# Minibinder variants against a response regulator receiver domain

## The starting design and how it sat

The starting design was a helical minibinder of 70 residues, modelled against a response regulator receiver domain-containing protein from Hyphomicrobiales. All structures and outcomes here were computed, and none was checked by experiment.

Target sequence: MPRVLVVDDDPMVCVAIELCLTRQGFEVTVADGGEAGMRALDSSSFDVMLIDVFMPHMRGFESIRMFHERLPEVPIVAMSGYAFANTERAPDFLRMTIELGAACCLRKPFTPNALLTTINECLNKPTASARFSK

Starting binder sequence: SPERRRAIEAFIEVLKQLKRESSSNLEALVRALFYLSRYGTEDVFRAFKREIKAGVDTFDAAIARFRGLL

Structure prediction before any mutation:
């Protein structure tokens, strides 16, 4: 049973992720911020981490780096907090999270299929260091 | 209160539209949650979360529950 950590301070997003993933046999742990997410790592193991980069912008990037440094073998899906309100900064955001160690990115709002596809792609990818060393 | 009633009525109309537009109940529920993330109030979100936790998996059941809050 794949274990998923979700780090997002938006409770509607957390409920949406739980609804999608528990139906597919994932074990989902929700943390409402970076500190709670780091504490979850102390008490459980995970196969993939979904981490929101919108919690504020600088903290989102630091969260990606911190989680990746703590668990470099566990892939990270970086979730965009921008709702596509015509910002051209969303692609820069996602590119920067990849540079910090995210394996995949997922834009909000997302469909159940986009969420599942992205997670499954992350679970099937080599580690970020192996991917970039090619 | 009148503000609460209007918020519930608005969300009921959103649920009806999402039911018509979505290919599955799950997609519609997820889209409703994203609507609440951007436009909803805490009261409407907590009511919707409670129904999802209680096992509501169709929009007709969710709409009926929200009509009962009026």
């Amino acid at each position: 049973m794949p274990r998923v950590l979700v780090v997002d301070d938006d409770p509607m997003v957390c409920v949406a992720i739980e609804l999608c993933l528990t139906r597919q046999g994932f074990e989902v742990t929700v943390a409402d911020g970076g500190e709670a997410g780091m504490r979850a790592l102390d008490s459980s193991s995970f196969d993939v981490m979904l981490i929101d980069v919108f919690m504020p912008h600088m903290r989102g990037f630091e969260s990606i780096r911190m989680f990746h440094e703590r668990l470099p073998e566990v892939p990270i899906v970086a979730m965009s907090g921008y709702a596509f309100a015509n910002t051209e900064r969303a692609p820069d955001f996602l590119r920067m999270t990849i540079e910090l160690g995210a394996a995949c990115c997922l834009r909000k709002p997302f469909t159940p299929n986009a969420l599942l596809t992205t997670i499954n792609e992350c679970l099937n990818k080599p580690t970020a260091s192996a991917r970039f060393s090619k | 209160s009148p503000e609460r009633r209007r918020a519930i009525e608005a969300f009921i109309e959103v649920l009806k539209q999402l039911k018509r537009e979505s290919s599955s109940n799950l997609e519609a529920l997820v889209r409703a949650l994203f609507y609440l993330s951007r436009y909803g109030t805490e009261d409407v979100f907590r009511a919707f979360k409670r129904e999802i936790k209680a096992g509501v998996d169709t929009f007709d059941a969710a709409i009926a529950r929200f009509r009962g809050l009026l």

Binder helix 2 supplied most of the interface. At one end, Leu26, Glu27, Leu29 and Val30 covered a patch formed by target Ala16, Leu19, Arg23 and Pro112. In the middle, Leu33 lay on target Val15 and Ala16, and Phe34 rested against the target loop from Lys108 to Phe110. Further along, Leu36 and Ser37 met target Met12, with Ser37 also hydrogen bonding to target Asp10. From helix 3, Phe45 reached target Pro11, Met12 and Val15, and Lys49 leaned on that same valine.

Each step was built on and compared with the working design, the best variant up to that point. Substitutions always refer to the binder.

## Helix 2 and its surroundings

Step 1, p.Glu42Pro, left the ranking about the same and was not kept. Neither residue at this helix 3 position made lasting contact with the target, and the rigid proline was apparently tolerated.

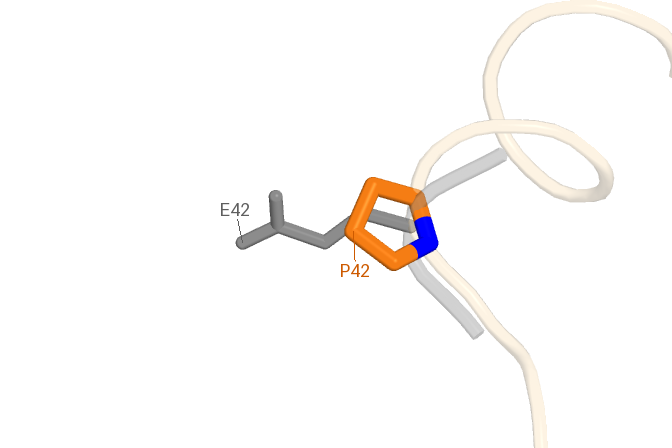
The p.Glu42Pro site, with no target residue near enough to draw; close-ups show the old side chain in gray, the new one in orange and target residues in blue. In every panel, a dashed line is a polar contact in that particular model; the text goes by what most predictions agree on, which may be fewer bonds.

With p.Ala10Lys + p.Leu33Ala in step 2, the modelled interaction got stronger, and both substitutions entered the working design. Position 10, in helix 1, stayed clear of the target. Ala33 kept the contact with target Ala16 and traded Val15 for Met12. Nearby, binder Phe34 gained target Ala16, Val30 shifted from target Ala16 to Leu19, and Leu26 lost target Arg23. Binder Ser37 left target Met12 and added a hydrogen bond to Tyr82. A smaller side chain may have let helix 2 settle more snugly, although neither substitution was tested alone.

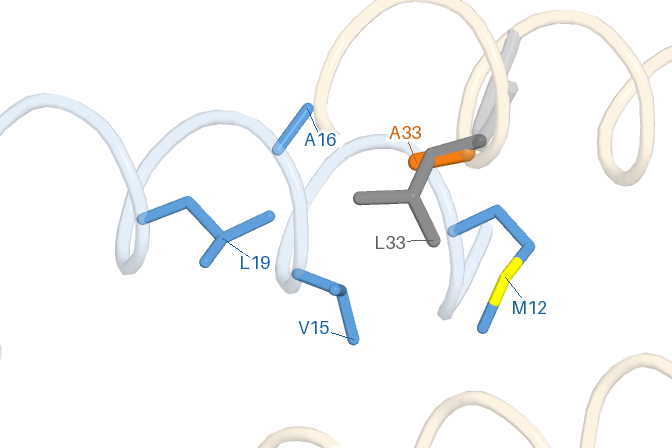
The p.Leu33Ala substitution beside target Met12, Val15, Ala16 and Leu19.

Step 3 introduced p.Leu29Asn, which ranked far lower and was dropped. Both side chains only grazed target Leu19, but binder Ala33 lost target Met12 and binder Ile52 lost target Val15. Leucine may have supported the arrangement of helices 2 and 3 better than asparagine, which is polar and a poor helix former.

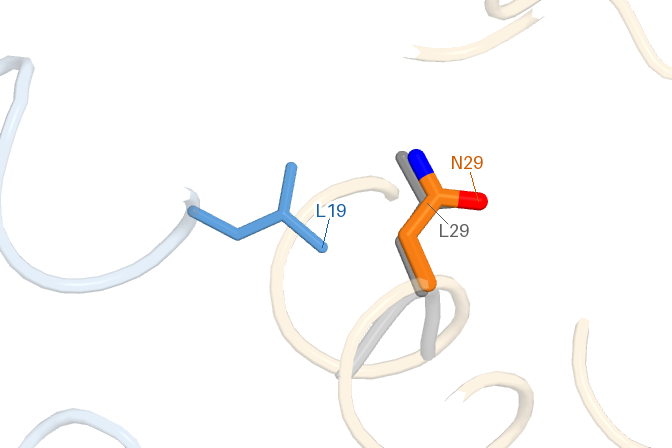
Binder p.Leu29Asn next to target Leu19.

Predicted affinity was much lower after p.Leu26Val in step 4, so leucine stayed. It had rested on target Leu19 and Pro112, whereas valine only skimmed those residues and Arg23. Binder Phe34 and Ser37 both lost target Tyr82, and Ser37 returned to target Met12. The short, beta-branched side chain may have altered the seating of the whole helix.

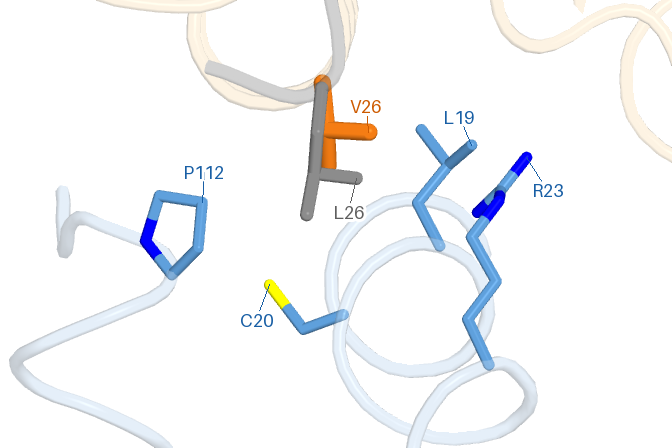
The p.Leu26Val site with target Leu19, Cys20, Arg23 and Pro112.

In step 5, p.Arg38Tyr + p.Val56Leu weakened the modelled interaction and was set aside. Position 38, in helix 2, lay against target Tyr82 as either residue. In a binder loop, Leu56 brushed target Arg23, where valine had made no lasting contact. These contacts did not explain the decline or show which substitution caused it.

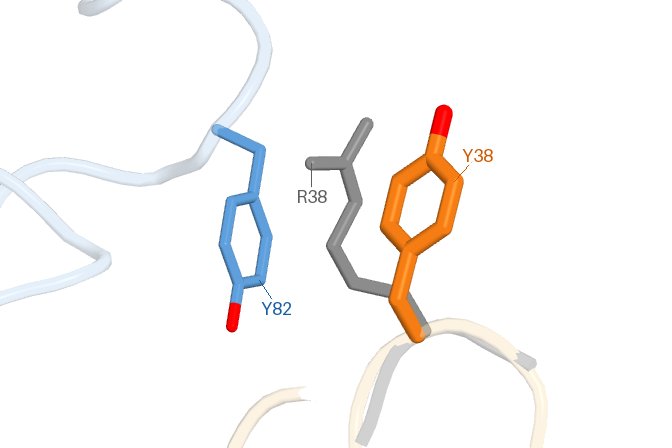
Binder p.Arg38Tyr alongside target Tyr82.

## The middle of the interface

Step 6, p.Phe48Lys, ranked far lower and was discarded. Phe48, in helix 3, had covered target Met12 and Val15, and the variant could not be placed reliably on the target. A charged, flexible side chain was probably a poor replacement for an aromatic ring on this nonpolar patch.

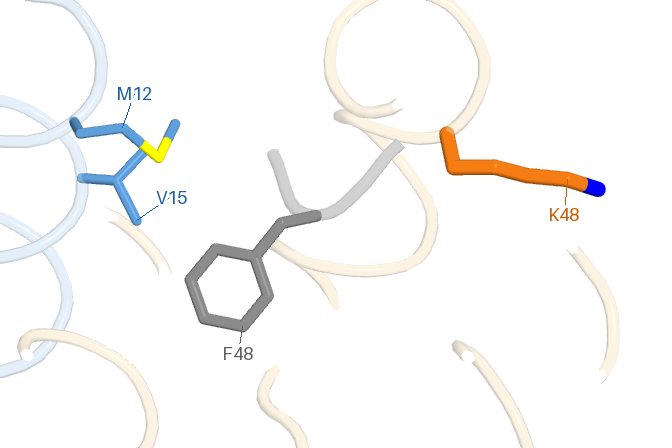
The p.Phe48Lys variant laid onto the earlier pose, with target Met12 and Val15.

For p.Ala33Tyr in step 7, predicted affinity was far lower, and alanine was retained. Its methyl group had fitted against target Met12 and Ala16, while tyrosine yielded no dependable binding arrangement. The ring probably had no room so near the target helix, a reading consistent with step 2.

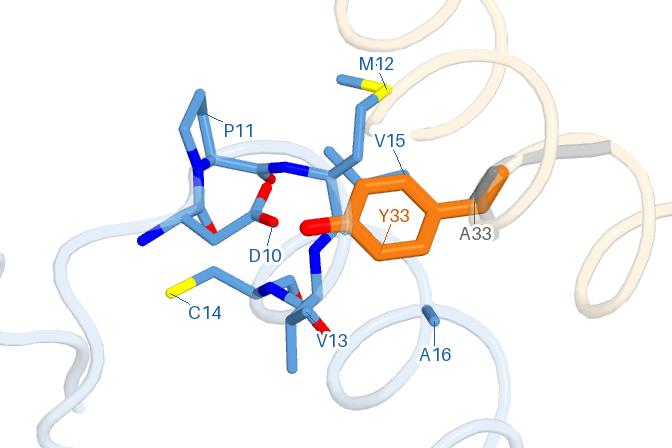
The p.Ala33Tyr variant laid onto the earlier pose, with target residues Asp10 through Ala16.

The substitution in step 8, p.Phe34Ile, made the modelled interaction much weaker and was not adopted. Phe34 had spanned target Ala16, Tyr82, Lys108, Pro109 and Phe110. With isoleucine, the binder's placement became uncertain, suggesting that hydrophobicity alone could not replace the reach and flat face of the ring.

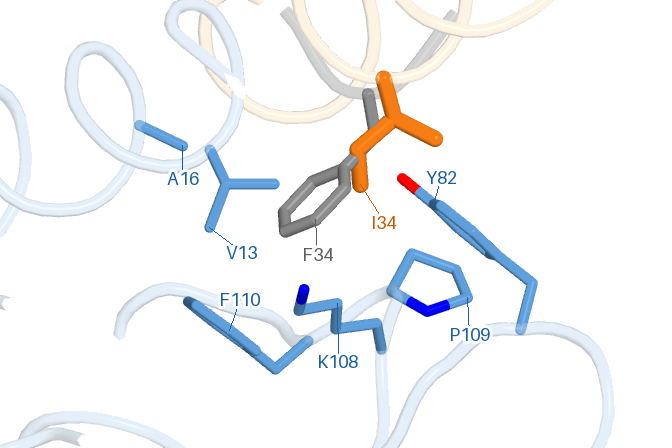
The p.Phe34Ile variant laid onto the earlier pose, near target Ala16, Tyr82 and Lys108 through Phe110.

## Around target Met12 and Val15

Step 9 brought p.Lys49Glu, which ranked higher and became part of the working design. Both side chains leaned from helix 3 onto target Val15. The charge was reversed, but no new salt bridge or hydrogen bond appeared, so the contacts left the gain unexplained.

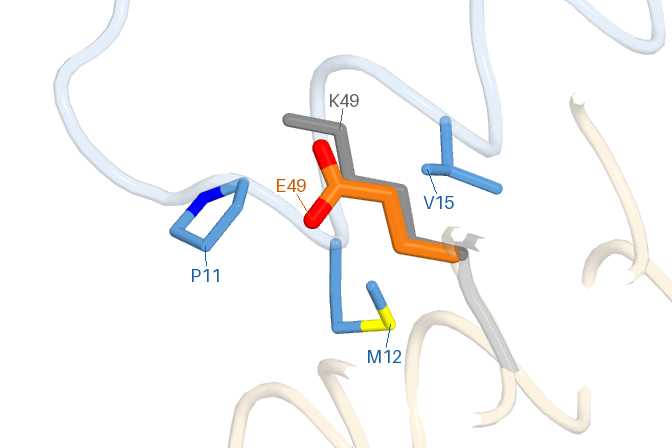
Binder p.Lys49Glu with target Pro11, Met12 and Val15.

After p.Leu29Lys + p.Leu36Met in step 10, predicted affinity was much lower, and neither was kept. Lys29 made fuller contact with target Leu19 than leucine had, and position 36 stayed on target Met12, which binder Glu49 now also reached. However, binder Phe48 lost target Val15, and binder Asp57 lost its salt bridge to target Arg23. As in step 3, a polar residue at 29 may have unsettled its neighbours, though Met36 could also have contributed.

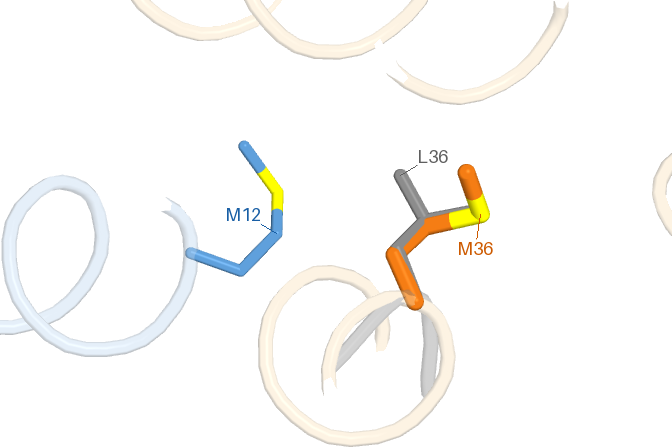
The p.Leu36Met substitution against target Met12.

In step 11, p.Phe45Lys strengthened the modelled interaction and was carried forward. The phenylalanine had touched target Pro11 and Met12, while lysine kept only Met12. Lysine can lay its carbon chain on a nonpolar surface and leave its charge in water, which may have suited this part of helix 3, but the contacts alone did not account for the gain.

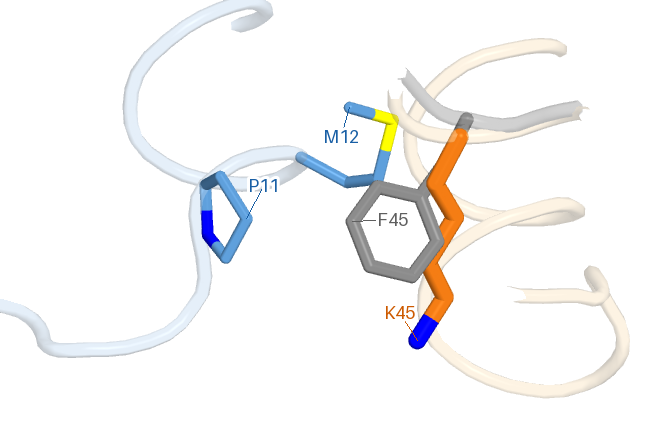
Binder p.Phe45Lys beside target Pro11 and Met12.

## The binder's amino terminus and helix 3

Step 12, p.Pro2Ser + p.Glu3Arg, ranked about level with the working design, which stayed as it was. Both positions, at the start of helix 1, were outside the interface before and after. Binder Ser37 lost its hydrogen bond to target Tyr82, suggesting that this bond was not essential by itself.

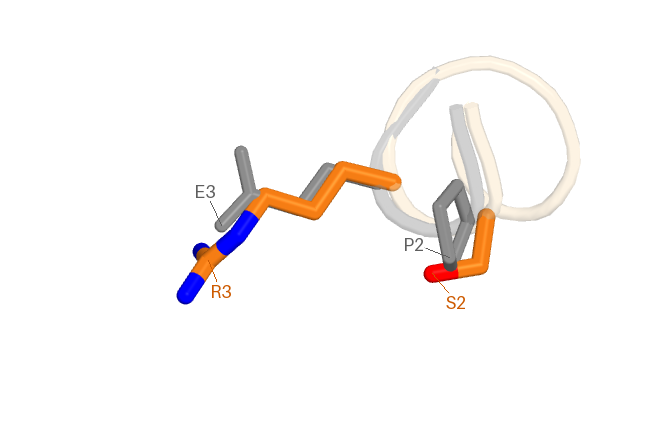
The p.Pro2Ser + p.Glu3Arg sites, with no target residue close enough to show.

With p.Glu49Arg in step 13, predicted affinity was essentially unchanged, and glutamate remained. Arginine kept the contact with target Val15, and binder Ser37 picked up target Met12. Since a positive residue did as well here, a simple preference for negative charge was an unlikely explanation for step 9.

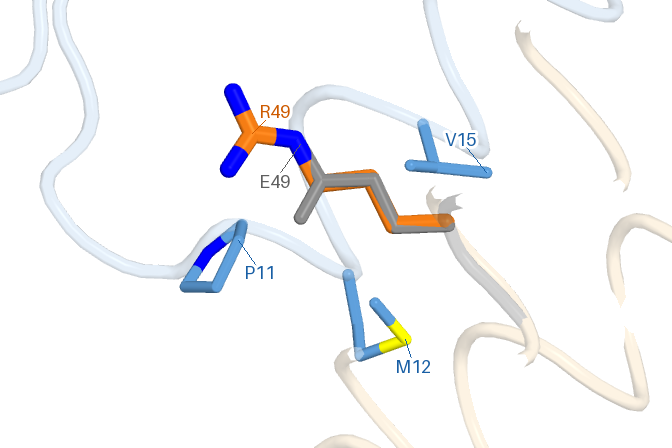
The p.Glu49Arg substitution near target Pro11, Met12 and Val15.

## Target Leu19 and the stretch from Lys108 to Pro112

Step 14 introduced p.Leu26Asn, which made no clear difference to the ranking and was not retained. Leucine's nonpolar contacts with target Leu19 and Pro112 gave way to a hydrogen bond to the Leu19 backbone. That bond may have offset the lost packing, something the valine side chain in step 4 could not do.

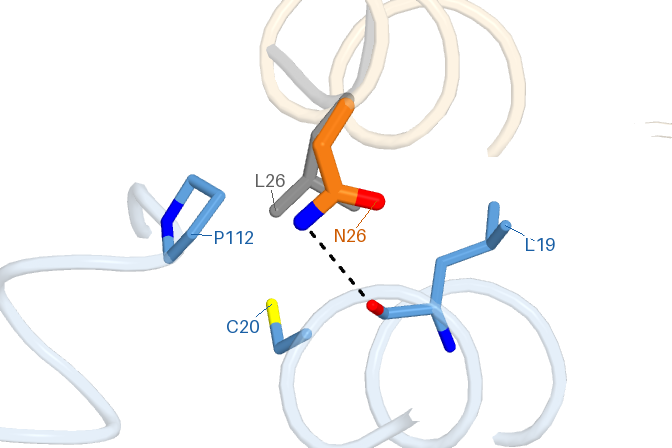
Binder p.Leu26Asn with target Leu19, Cys20 and Pro112.

The variant in step 15, p.Val30Glu, ranked far lower and was abandoned. Valine had nestled against target Leu19 and Pro112, and glutamate left the complex without a reliable arrangement. Burying a carboxylate among nonpolar side chains was the likely cost.

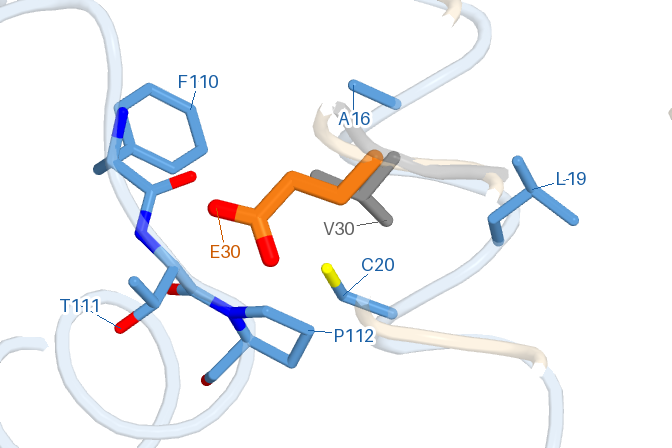
The p.Val30Glu variant laid onto the earlier pose, near target Ala16, Leu19, Cys20 and Phe110 through Pro112.

In step 16, p.Glu27Met + p.Phe34Tyr gave a much weaker modelled interaction and was not kept. Met27 lay on target Thr111 and Pro112, where glutamate had only grazed the proline. Tyr34 held target Tyr82 and Pro109 and hydrogen bonded to the Phe110 backbone, but lost Ala16 and Lys108. Binder Ser37 and Arg38 also parted from target Tyr82. Accommodating the hydroxyl may have displaced the ring, although the two substitutions were not separated.

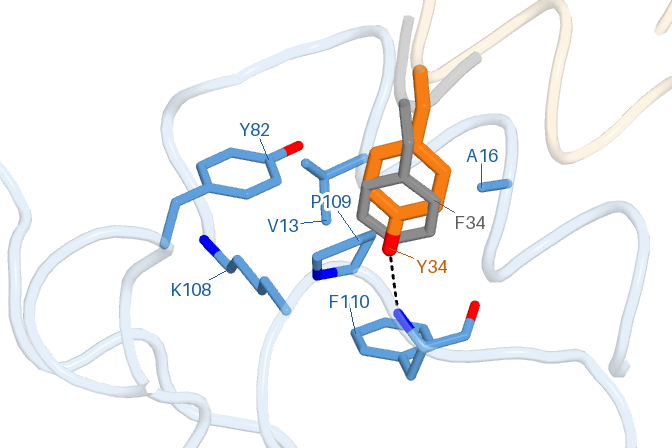
The p.Phe34Tyr substitution among target Val13, Ala16, Tyr82 and Lys108 through Phe110.

## Target Val15 and the loops at Tyr82, Pro109 and Arg23

Step 17, p.Glu49Trp, left predicted affinity about where it had been, so glutamate stayed. The large ring met target Val15 and added no other partner. Like arginine, it pointed to a position that accepted quite different side chains.

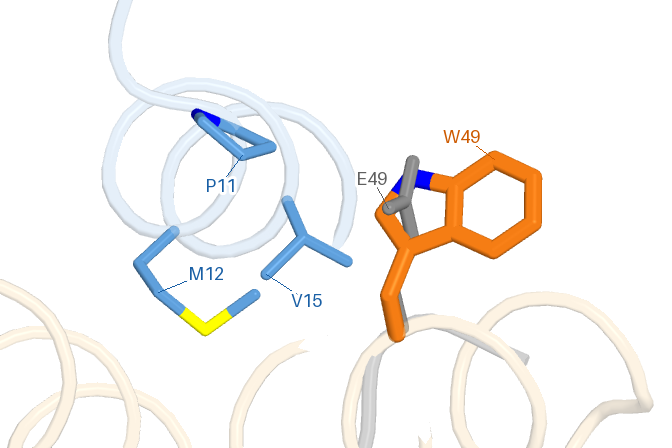
Binder p.Glu49Trp beside target Pro11, Met12 and Val15.

The pair in step 18, p.Glu27Gln + p.Phe34Val, ranked much lower and was dropped. Gln27 lost the light contact with target Pro112, and Val34 reached only target Pro109. Binder Ala33 lost target Ala16, and binder Ser37 and Arg38 again lost target Tyr82. Removal of the ring was the likelier cause given step 8, though a role for Gln27 was not excluded.

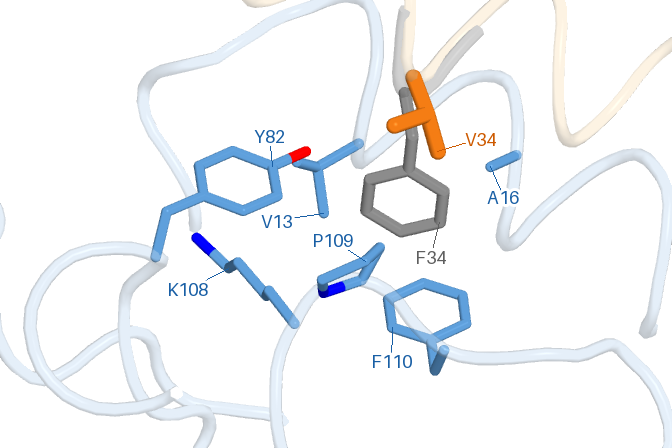
The p.Phe34Val site with target Val13, Ala16, Tyr82 and Lys108 through Phe110.

With p.Lys53Asp + p.Gly55Tyr in step 19, the modelled interaction got weaker, and the working design was unchanged. Lys53 in helix 3 had brushed target Glu18, and Gly55 in the following loop had brushed target Arg23; neither replacement kept its contact. Packing against that arginine passed from binder Asp57 to Val56. An acid near target Glu18 or the loss of a flexible glycine could each have been responsible.

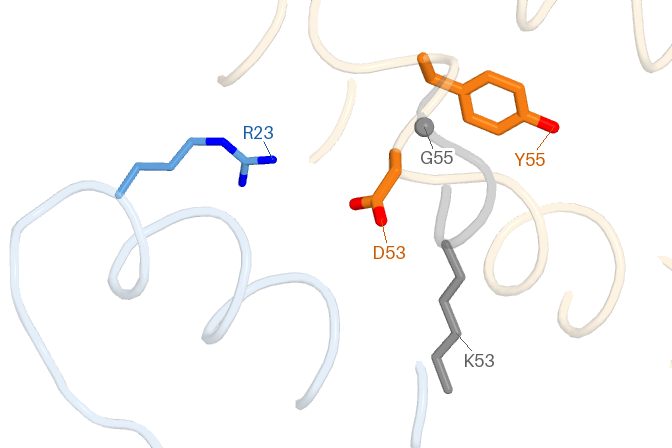
The p.Lys53Asp + p.Gly55Tyr sites with target Arg23, the old binder laid onto the new pose.

## The interface as a whole

The best design carried p.Ala10Lys + p.Leu33Ala + p.Phe45Lys + p.Lys49Glu. It ranked far higher than the start, and its interface was predicted with confidence.

Final binder sequence: SPERRRAIEKFIEVLKQLKRESSSNLEALVRAAFYLSRYGTEDVKRAFEREIKAGVDTFDAAIARFRGLL

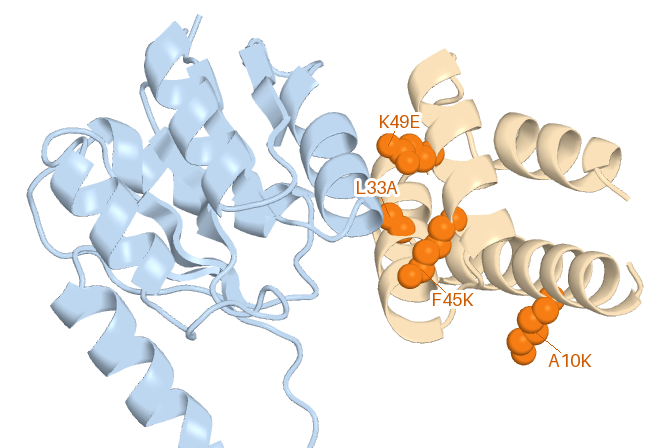
The final complex, with the target in pale blue, the binder in pale orange and side chains that differ from the start as orange spheres.

The predictions favored a closely fitted nonpolar centre on the binder: phenylalanine at 34 against target Ala16, Tyr82 and Lys108 through Phe110, valine at 30 against target Leu19 and Pro112, and phenylalanine at 48 over target Met12 and Val15. They also favored a small residue at 33, leucine at 29, and either leucine or a hydrogen-bonding asparagine at 26. Binder Leu36 and Ile52 extended the nonpolar surface, bordered by Ser37 bonding to target Asp10 and Tyr82, Arg38 lying on that tyrosine, and Asp57 pairing with target Arg23, though none of these was varied alone.

On helix 3, lysine was preferred to phenylalanine at 45, and glutamate to lysine at 49, where arginine and tryptophan did about as well as glutamate. The changes to avoid, as modelled, were charge at 30 or 48, a polar residue at 29, valine at 26, a bulky ring at 33, and any of the tested replacements for Phe34.